The starting design is a 79-residue helical minibinder set against the minor tail protein of Typhavirus. Its structures and binding outcomes are all predictions, with no experimental measurement behind them.

Target sequence: MAATRLVPIKRIPTGALPPAQETMIDTEEGTVVANSPSLSVTLQNPDDENAATVTVVTPGTVNGLAIEDLEITLAPFGQEGASRIVGNLPVATFGSDVLFQTDADVYIVAYTS

Starting binder: SKNLTDEGFLNVLAGLGIPEEHYQRMKSLLENGKDDEARELLKEIYREAEEAGNAHVVKMLKLAMEKSAKFQSVLKEVQ

Here is the predicted structure of the unmutated complex.
């Protein structure tokens, strides 16, 4: 039933790298993150042979028609584009809980202010 | 199966939000063939990520070390 919940890390303005957990997107149920205007999500592909695709789900319908999901392609590890910062995910489009889905091994880290 | 080139390794660092000073120093060391100094700098970057509690960066650095012939020895030293 339930997607795996990832709690965003509150960013503090002290410099240095912020604390972060090592978490992969749940390939069976997906991973959800509480949405907000300050939500920032980093996606990283550890696979040095294959690109990975992550779907950011747009829930709901308009007159019974689905809203198109956002698809993000991450290059193989070590290549430019193997990581991606995703932000500015309007609640009206992506919901108050943003769902991330993938069939690949993809690391996900979430930050909020 | 693939071995990261110096360019590939630098791409990984760029994606992790490593302090710009560290990134530029690593790039310079690698371009000038100063591999021993590059390994020492990488140990410093790794320890700073550990001290910050950034398990994600620590994991990605370990993965990059594992896939780089030049930096595999660093992996043994930091584990």
């Amino acid at each position: 039933m339930a997607a795996t919940r990832l709690v965003p890390i509150k960013r503090i303005p002290t410099g240095a790298l912020p604390p972060a957990q090592e978490t992969m997107i749940d390939t069976e149920e997906g991973t959800v993150v509480a949405n907000s205007p300050s939500l920032s999500v980093t996606l990283q592909n550890p696979d040095d042979e294959n690109a990975a695709t992550v779907t950011v789900v747009t829930p709901g319908t308009v007159n019974g028609l689905a809203i198109e999901d956002l698809e993000i392609t991450l290059a193989p590890f070590g290549q430019e584009g193997a990581s991606r910062i995703v932000g500015n995910l309007p609640v009206a489009t992506f919901g108050s809980d943003v769902l991330f889905q993938t069939d690949a091994d993809v690391y996900i880290v979430a930050y909020t202010s | 199966s693939k071995n990261l080139t110096d360019e590939g390794f630098l791409n990984v660092l760029a994606g992790l939000g490593i302090p710009e000073e560290h990134y530029q120093r690593m790039k310079s060391l690698l371009e000038n063939g100063k591999d021993d100094e590059a390994r020492e700098l990488l140990k410093e970057i790794y320890r700073e990520a550990e001290e910050a509690g950034n398990a994600h960066v620590v994991k990605m650095l370990k993965l990059a070390m594992e896939k780089s012939a030049k930096f595999q020895s660093v992996l043994k030293e930091v584990q």

The binder's fourth helix does most of the touching. Its His56, Lys59 and Met60 lie against a patch formed by target Glu22 and strand residues Gln44, Tyr107 and Val109. Further along, binder Leu63, Ala64 and Lys67 gather around target Phe77. From the first helix, Val12 also meets that ring and Asn11 reaches the neighbouring loop, while binder Gly53 and Ala55 hydrogen-bond to target Ala20, backbone to backbone.

Each round mutates the binder and compares the result with the current lead, the best design so far.

## Round 1

Q: In helix 3, Ala49 has no lasting target contact and Ala52 grazes target Leu17 and Pro18. Summarise the predicted consequence of glutamine in place of Ala49 and leucine in place of Ala52.

A: Greatly reduced binding is predicted. Neither new side chain holds a contact, and binder Ala55 loses its bond to target Ala20. Extra bulk may disturb the binder's fit against this loop.

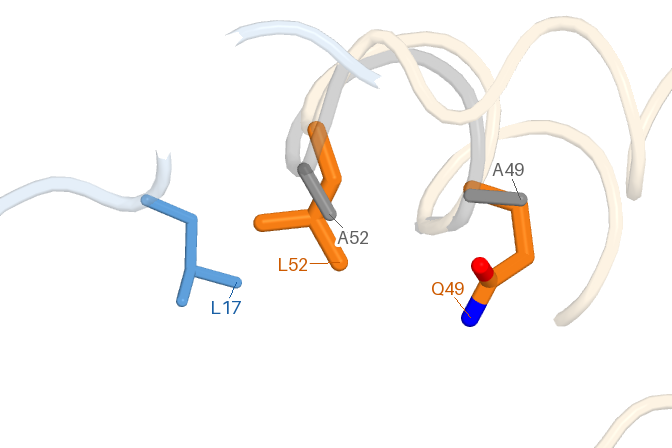
Leucine at 52 and glutamine at 49 near target Leu17, with old side chains gray, new ones orange and target residues blue. In every panel, a dashed line is a polar contact in that particular model; the text follows the consensus of the predictions, so the two can differ.

## Round 2

Q: Ala14 in helix 1 makes no regular contact, while His56 rests on target Gln44, Tyr107 and Val109. What is the outcome of glycine in place of Ala14 and tyrosine in place of His56?

A: A large reduction in predicted binding. Tyr56 keeps histidine's partners and Gly14 gains none, but binder Gly53 and Ala55 both lose their bonds to target Ala20. That loss may matter, though it cannot be pinned on either mutation.

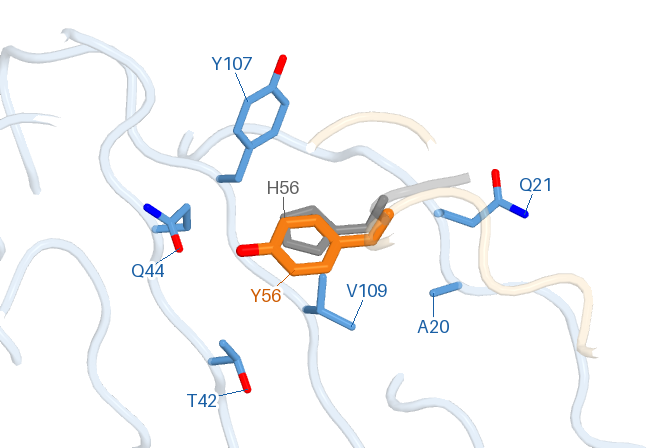
Tyrosine at 56 with target Ala20, Gln44, Tyr107 and Val109.

## Round 3

Q: Leu16 in helix 1 brushes target Gln44, and Ala49 stays clear of the target. Characterise the effect of serine in place of Leu16 and lysine in place of Ala49.

A: Unfavourable: predicted binding suffers badly, and the binder cannot be placed reliably. Swapping a hydrophobic leucine for a small polar residue may loosen the helical bundle.

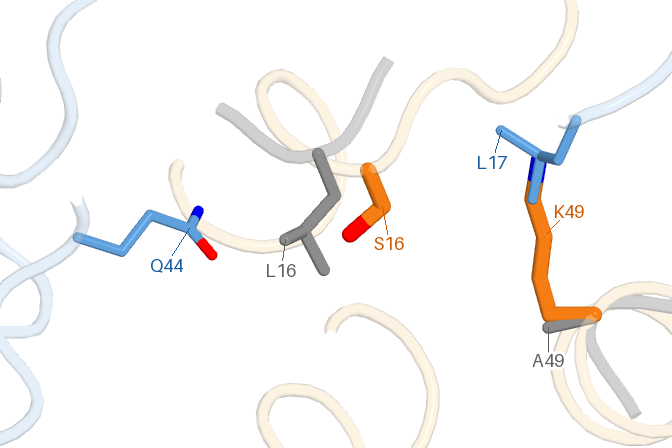
Serine at 16 and lysine at 49, overlaid on the earlier pose, with target Leu17 and Gln44.

## Round 4

Q: In helix 1, Gly8 lightly meets target Gly78, as Leu16 does target Gln44. Is glutamine in place of Gly8, with phenylalanine in place of Leu16, predicted to improve on the current lead?

A: No, it is a long step backward, with an uncertain placement. Both replacements of Leu16 have now accompanied large losses, hinting that leucine's particular shape suits this spot.

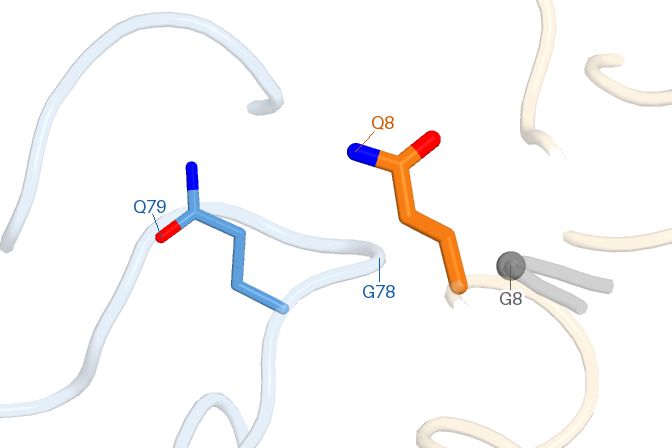
Glutamine at 8 beside target Gly78 and Gln79.

## Round 5

Q: Lys59 lies against target Glu22 and Tyr107, and Leu63 against target Pro46 and Phe77. Describe how a variant with arginine in place of Lys59 and phenylalanine in place of Leu63 binds.

A: It is predicted to bind far more weakly than the current lead, in no dependable orientation. Both mutations keep the general chemistry but add bulk, so crowding is plausible.

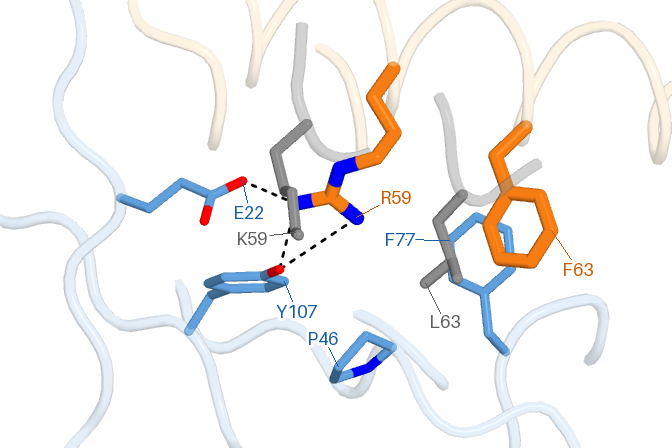
Arginine at 59 and phenylalanine at 63 with target Glu22, Pro46, Phe77 and Tyr107.

## Round 6

Q: Lys2, near the binder's amino terminus, skims target Asp48, and His56 covers the strand patch. How would arginine in place of Lys2 and asparagine in place of His56 change the interaction?

A: They are predicted to weaken it greatly, leaving the docking unresolved. Asparagine may offer too little surface to cover target Tyr107 and Val109, though its effect is not isolated.

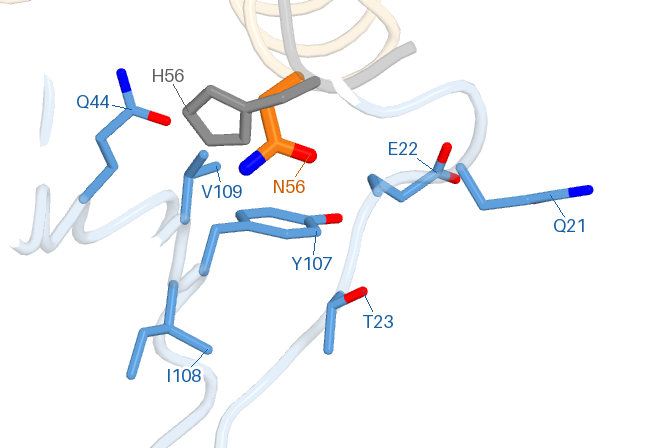
Asparagine at 56 with target Gln44, Tyr107 and Val109.

## Round 7

Q: His56 sits on the strand patch, while Lys67 touches target Phe77 and forms a salt bridge with target Asp48. Summarise the consequence of tyrosine in place of His56 and arginine in place of Lys67.

A: Enhanced binding is predicted, and both mutations enter the current lead. Tyr56 keeps the strand contacts and now also touches target Ala20, with a backbone hydrogen bond. Arg67 retains lysine's interactions and adds a hydrogen bond to the backbone of target Pro46. Binder Asn54 gains contact with target Ala20, while Leu63 leaves target Pro46.

Arginine's broad guanidinium group can plausibly serve a carboxylate and a backbone carbonyl together. Tyr56 also appeared in round 2, so its value may depend on its companion mutation.

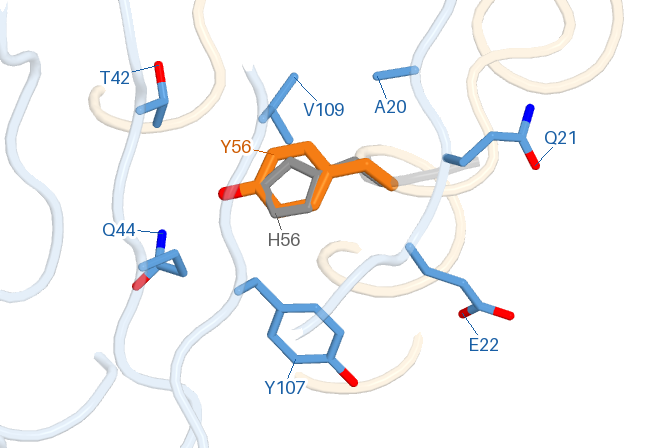
Tyrosine at 56 with target Ala20, Gln44, Tyr107 and Val109.

## Round 8

Q: Asn11 hydrogen-bonds to the backbone of target Gly78 and touches Gln79 beside it, while Arg67 engages target Pro46, Asp48 and Phe77. What is the outcome of aspartate in place of Asn11 and lysine in place of Arg67?

A: A steep reduction in predicted binding, with no trustworthy arrangement. Aspartate cannot donate a hydrogen bond as asparagine does, and lysine probably gives up the bond to target Pro46.

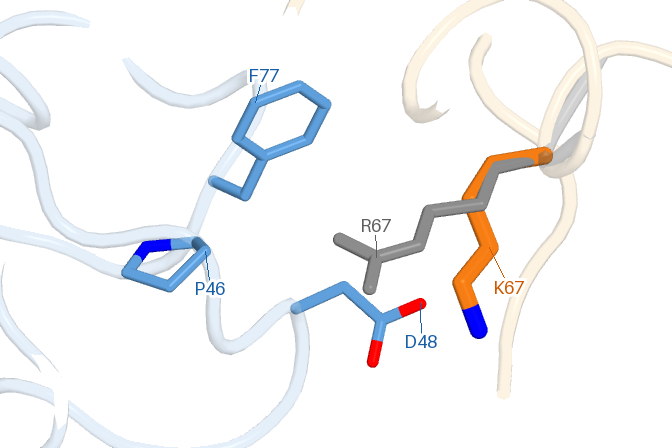
Lysine at 67, overlaid on the earlier pose, with target Pro46, Asp48 and Phe77.

## Round 9

Q: Ile45 in helix 3 has no persistent target contact, and Arg67 holds the salt bridge to target Asp48. Characterise the effect of tyrosine in place of Ile45 and histidine in place of Arg67.

A: Strongly unfavourable for predicted binding. Tyr45 finds no partner. His67 touches target Asp48, Phe77 and Gly78 but makes neither the salt bridge nor the bond to target Pro46, probably because it is shorter and mostly neutral.

The binder also shifts. Its Asn11 lets go of target Gly78 and Gln79, and its Glu7 approaches the like-charged target Glu80. New links from binder Val12 to target Gln44 and from Leu63 to target Pro46 apparently do not compensate.

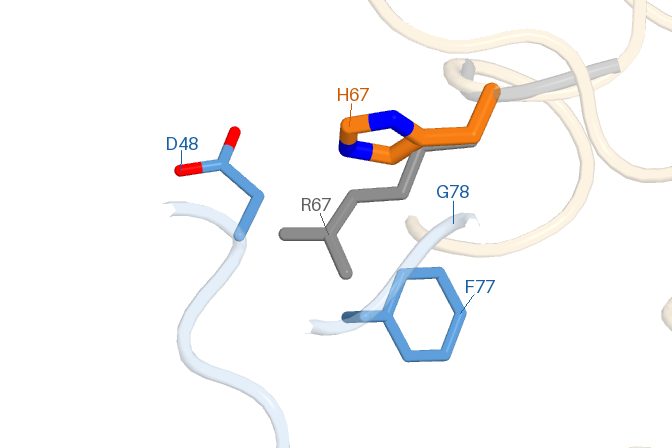
Histidine at 67 with target Asp48, Phe77 and Gly78, the old binder overlaid on the new pose.

## Round 10

Q: Leu63 and Arg67 both lean on target Phe77, and the arginine also bonds to target Pro46 and Asp48. Is phenylalanine in place of Leu63, with leucine in place of Arg67, a predicted improvement?

A: No, it is much worse, and its position on the target is doubtful. Leucine can form neither of arginine's polar links, and a ring at 63 may again be too bulky.

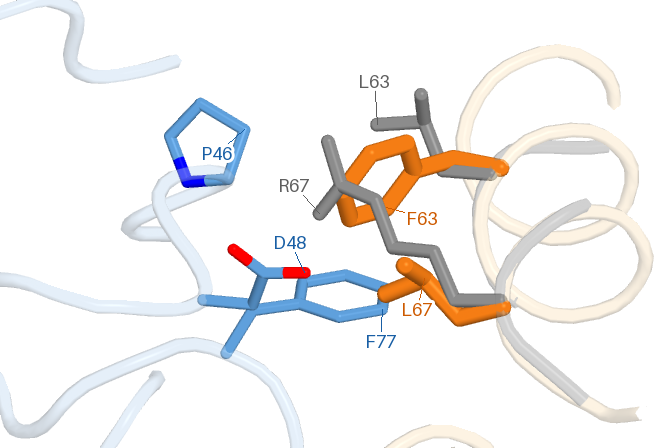
Leucine at 67 and phenylalanine at 63, overlaid on the earlier pose, with target Pro46, Asp48 and Phe77.

## Round 11

Q: Ala49 now just reaches target Leu17. Loop residue Asn54 lies along target Pro18, Pro19 and Ala20, hydrogen-bonding to the Pro18 backbone. Describe binding with valine in place of Ala49 and leucine in place of Asn54.

A: It is predicted to be far weaker than the current lead's, without a settled binding mode. Leucine's side chain cannot hydrogen-bond, which may release this loop, and valine could contribute too.

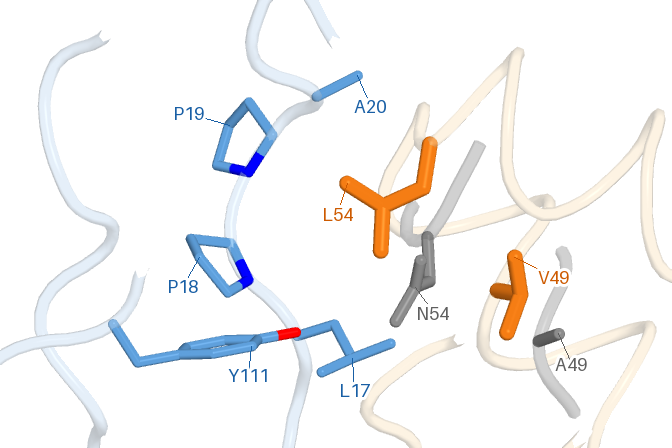
Leucine at 54 and valine at 49 with target Leu17, Pro18, Pro19 and Ala20.

## Round 12

Q: Ala55, at the start of helix 4, bonds to target Ala20 through its backbone, and Leu63 contacts target Phe77. How would glutamate in place of Ala55 and tyrosine in place of Leu63 change the interaction?

A: They are expected to weaken it sharply, and no reliable complex emerges. Every aromatic tried at 63 has accompanied a loss, suggesting limited room. Glutamate may also be repelled by nearby target Glu22.

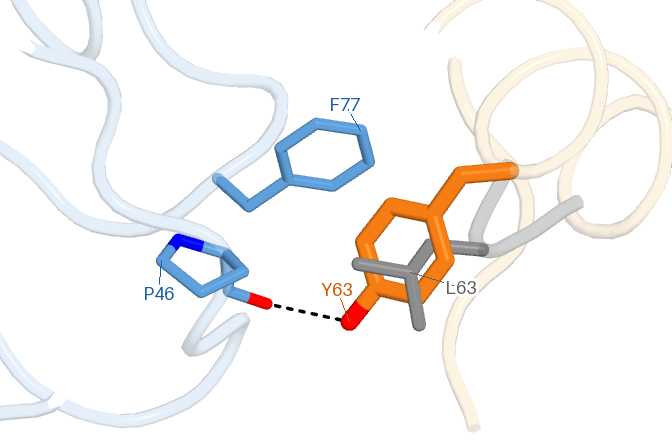
Tyrosine at 63 beside target Pro46 and Phe77.

## Round 13

Q: Gly8 and, in helix 4, Val57 make only glancing contact with target Gly78 and Leu17, respectively. Summarise the consequence of glutamine in place of Gly8 and alanine in place of Val57.

A: Predicted binding is essentially unaltered, and the current lead stays. Gln8 settles against target Gly78, Ala57 loses touch with the target, and binder Lys59 regains contact with target Tyr107. These small changes may cancel. Gln8 seems tolerable, which points toward Phe16 as the trouble in round 4.

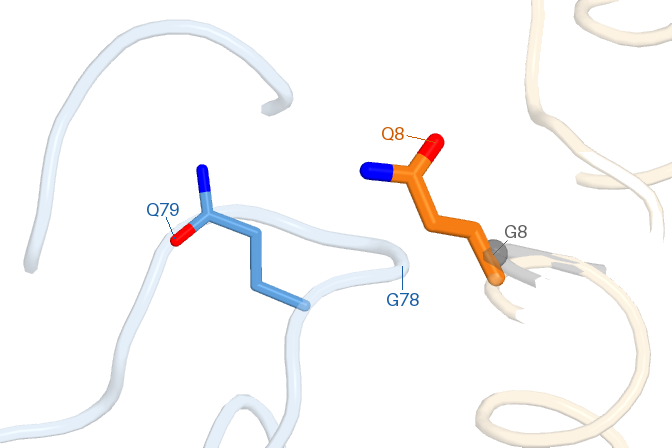
Glutamine at 8 beside target Gly78 and Gln79.

## Round 14

Q: Tyr56 spans target Ala20, Gln44, Tyr107 and Val109, and Leu63 adjoins target Phe77. What is the outcome of glutamine in place of Tyr56 and tyrosine in place of Leu63?

A: A major reduction in predicted binding, with the docking left unclear. The variant removes a ring from the strand patch and adds one where room seems scarce. Either could be responsible.

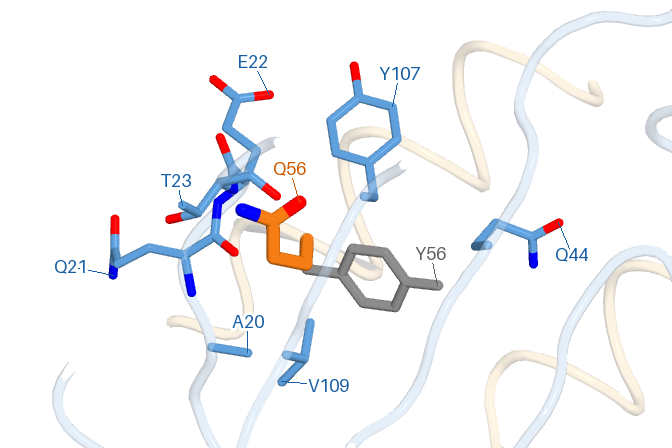
Glutamine at 56, overlaid on the earlier pose, with target Ala20, Gln44, Tyr107 and Val109.

## Round 15

Q: Ala14 still has no regular target partner, and Ala55 has only its backbone bond to target Ala20. Characterise the effect of glycine in place of Ala14 and phenylalanine in place of Ala55.

A: Favourable: predicted binding improves, and both mutations join the current lead. Phe55 keeps the backbone bond, and Gly14 makes no contact. Binder Lys59 regains target Tyr107, while Asn54 slips off target Ala20. These contacts do not explain the gain, and neither mutation can take sole credit.

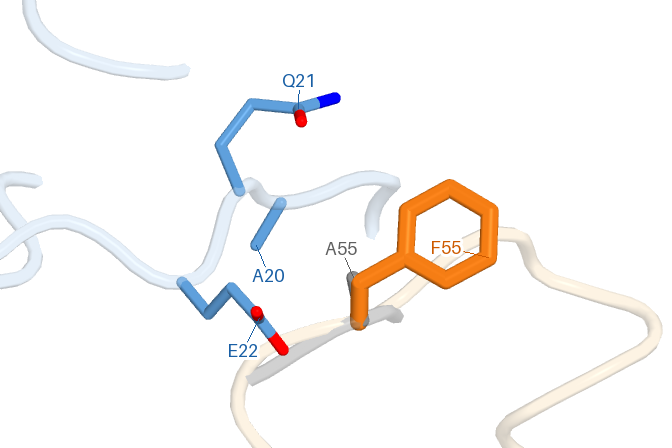
Phenylalanine at 55 near target Ala20, Gln21 and Glu22.

## Round 16

Q: Gly8 skirts target Gly78, and Tyr56 rests on target Gln44, Tyr107 and Val109. Is glutamine in place of Gly8, with phenylalanine in place of Tyr56, predicted to beat the current lead?

A: No, it falls far behind. Gln8 meets target Gly78 and Phe56 keeps tyrosine's partners, so the contacts show no cause. Since Gln8 seemed harmless in round 13, the missing hydroxyl is the likelier suspect.

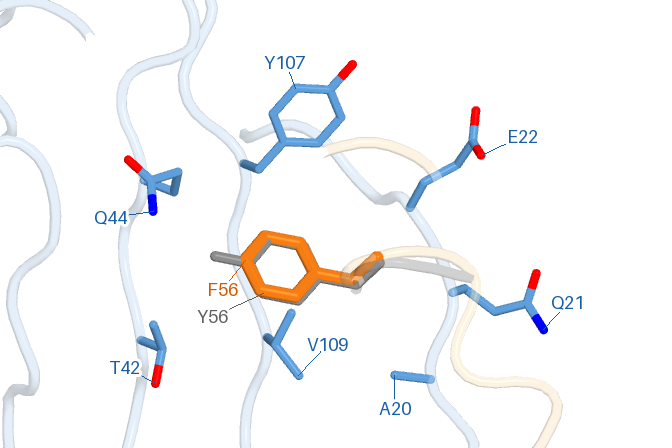
Phenylalanine at 56 with target Thr42, Gln44, Tyr107 and Val109.

## Round 17

Q: Lys59 reaches target Glu22 and Tyr107, and Arg67 ties together target Pro46, Asp48 and Phe77. Describe binding with asparagine in place of Lys59 and lysine in place of Arg67.

A: It is predicted to be much weaker, and the placement is unreliable. Asparagine lacks lysine's length and its positive charge near target Glu22, while Lys67 probably forfeits the bond to target Pro46.

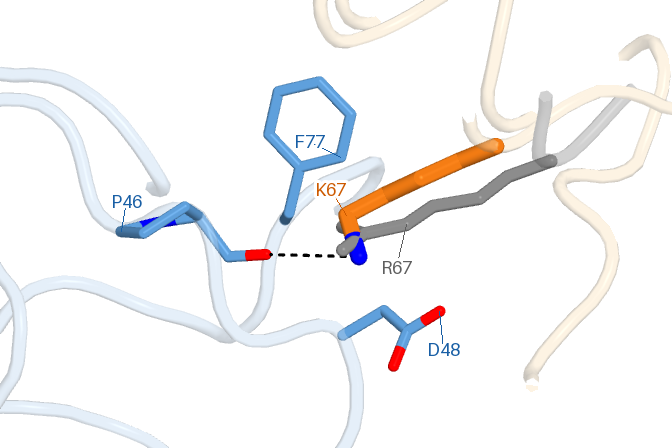
Lysine at 67 with target Pro46, Asp48 and Phe77.

## What this target wants

The best design comes from round 15 and carries Gly14, Phe55, Tyr56 and Arg67. It is predicted to bind far better than the starting design, with a confidently modelled interface.

Final binder: SKNLTDEGFLNVLGGLGIPEEHYQRMKSLLENGKDDEARELLKEIYREAEEAGNFYVVKMLKLAMERSAKFQSVLKEVQ

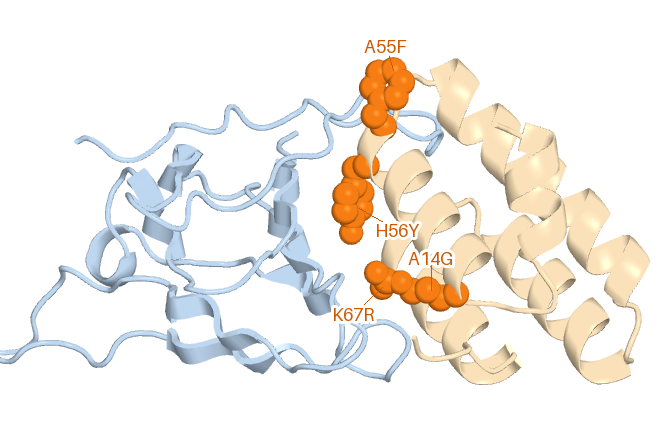
The final complex, with the target pale blue, the binder pale orange and side chains that differ from the start as orange spheres.

The predictions favour tyrosine at binder position 56, covering target Gln44, Tyr107 and Val109, supported by the long side chains of Lys59 and Met60. Around target Phe77 they favour the binder's aliphatic Val12, Leu63 and Ala64, with arginine at 67 to pair with target Asp48 and bond to the Pro46 backbone.

The target's loops call for hydrogen bonds to their backbone: binder Asn11 to target Gly78, Asn54 to target Pro18, and the main chain of Gly53 and Phe55 to target Ala20.

Because mutations always come in pairs, individual verdicts remain inferences. The predictions weigh against aromatics at binder position 63, ringless polar residues or phenylalanine at 56, and acidic residues at 11 or 55. They also discourage larger side chains at 49 and 52, and replacing Leu16, Asn54, Lys59 or Arg67.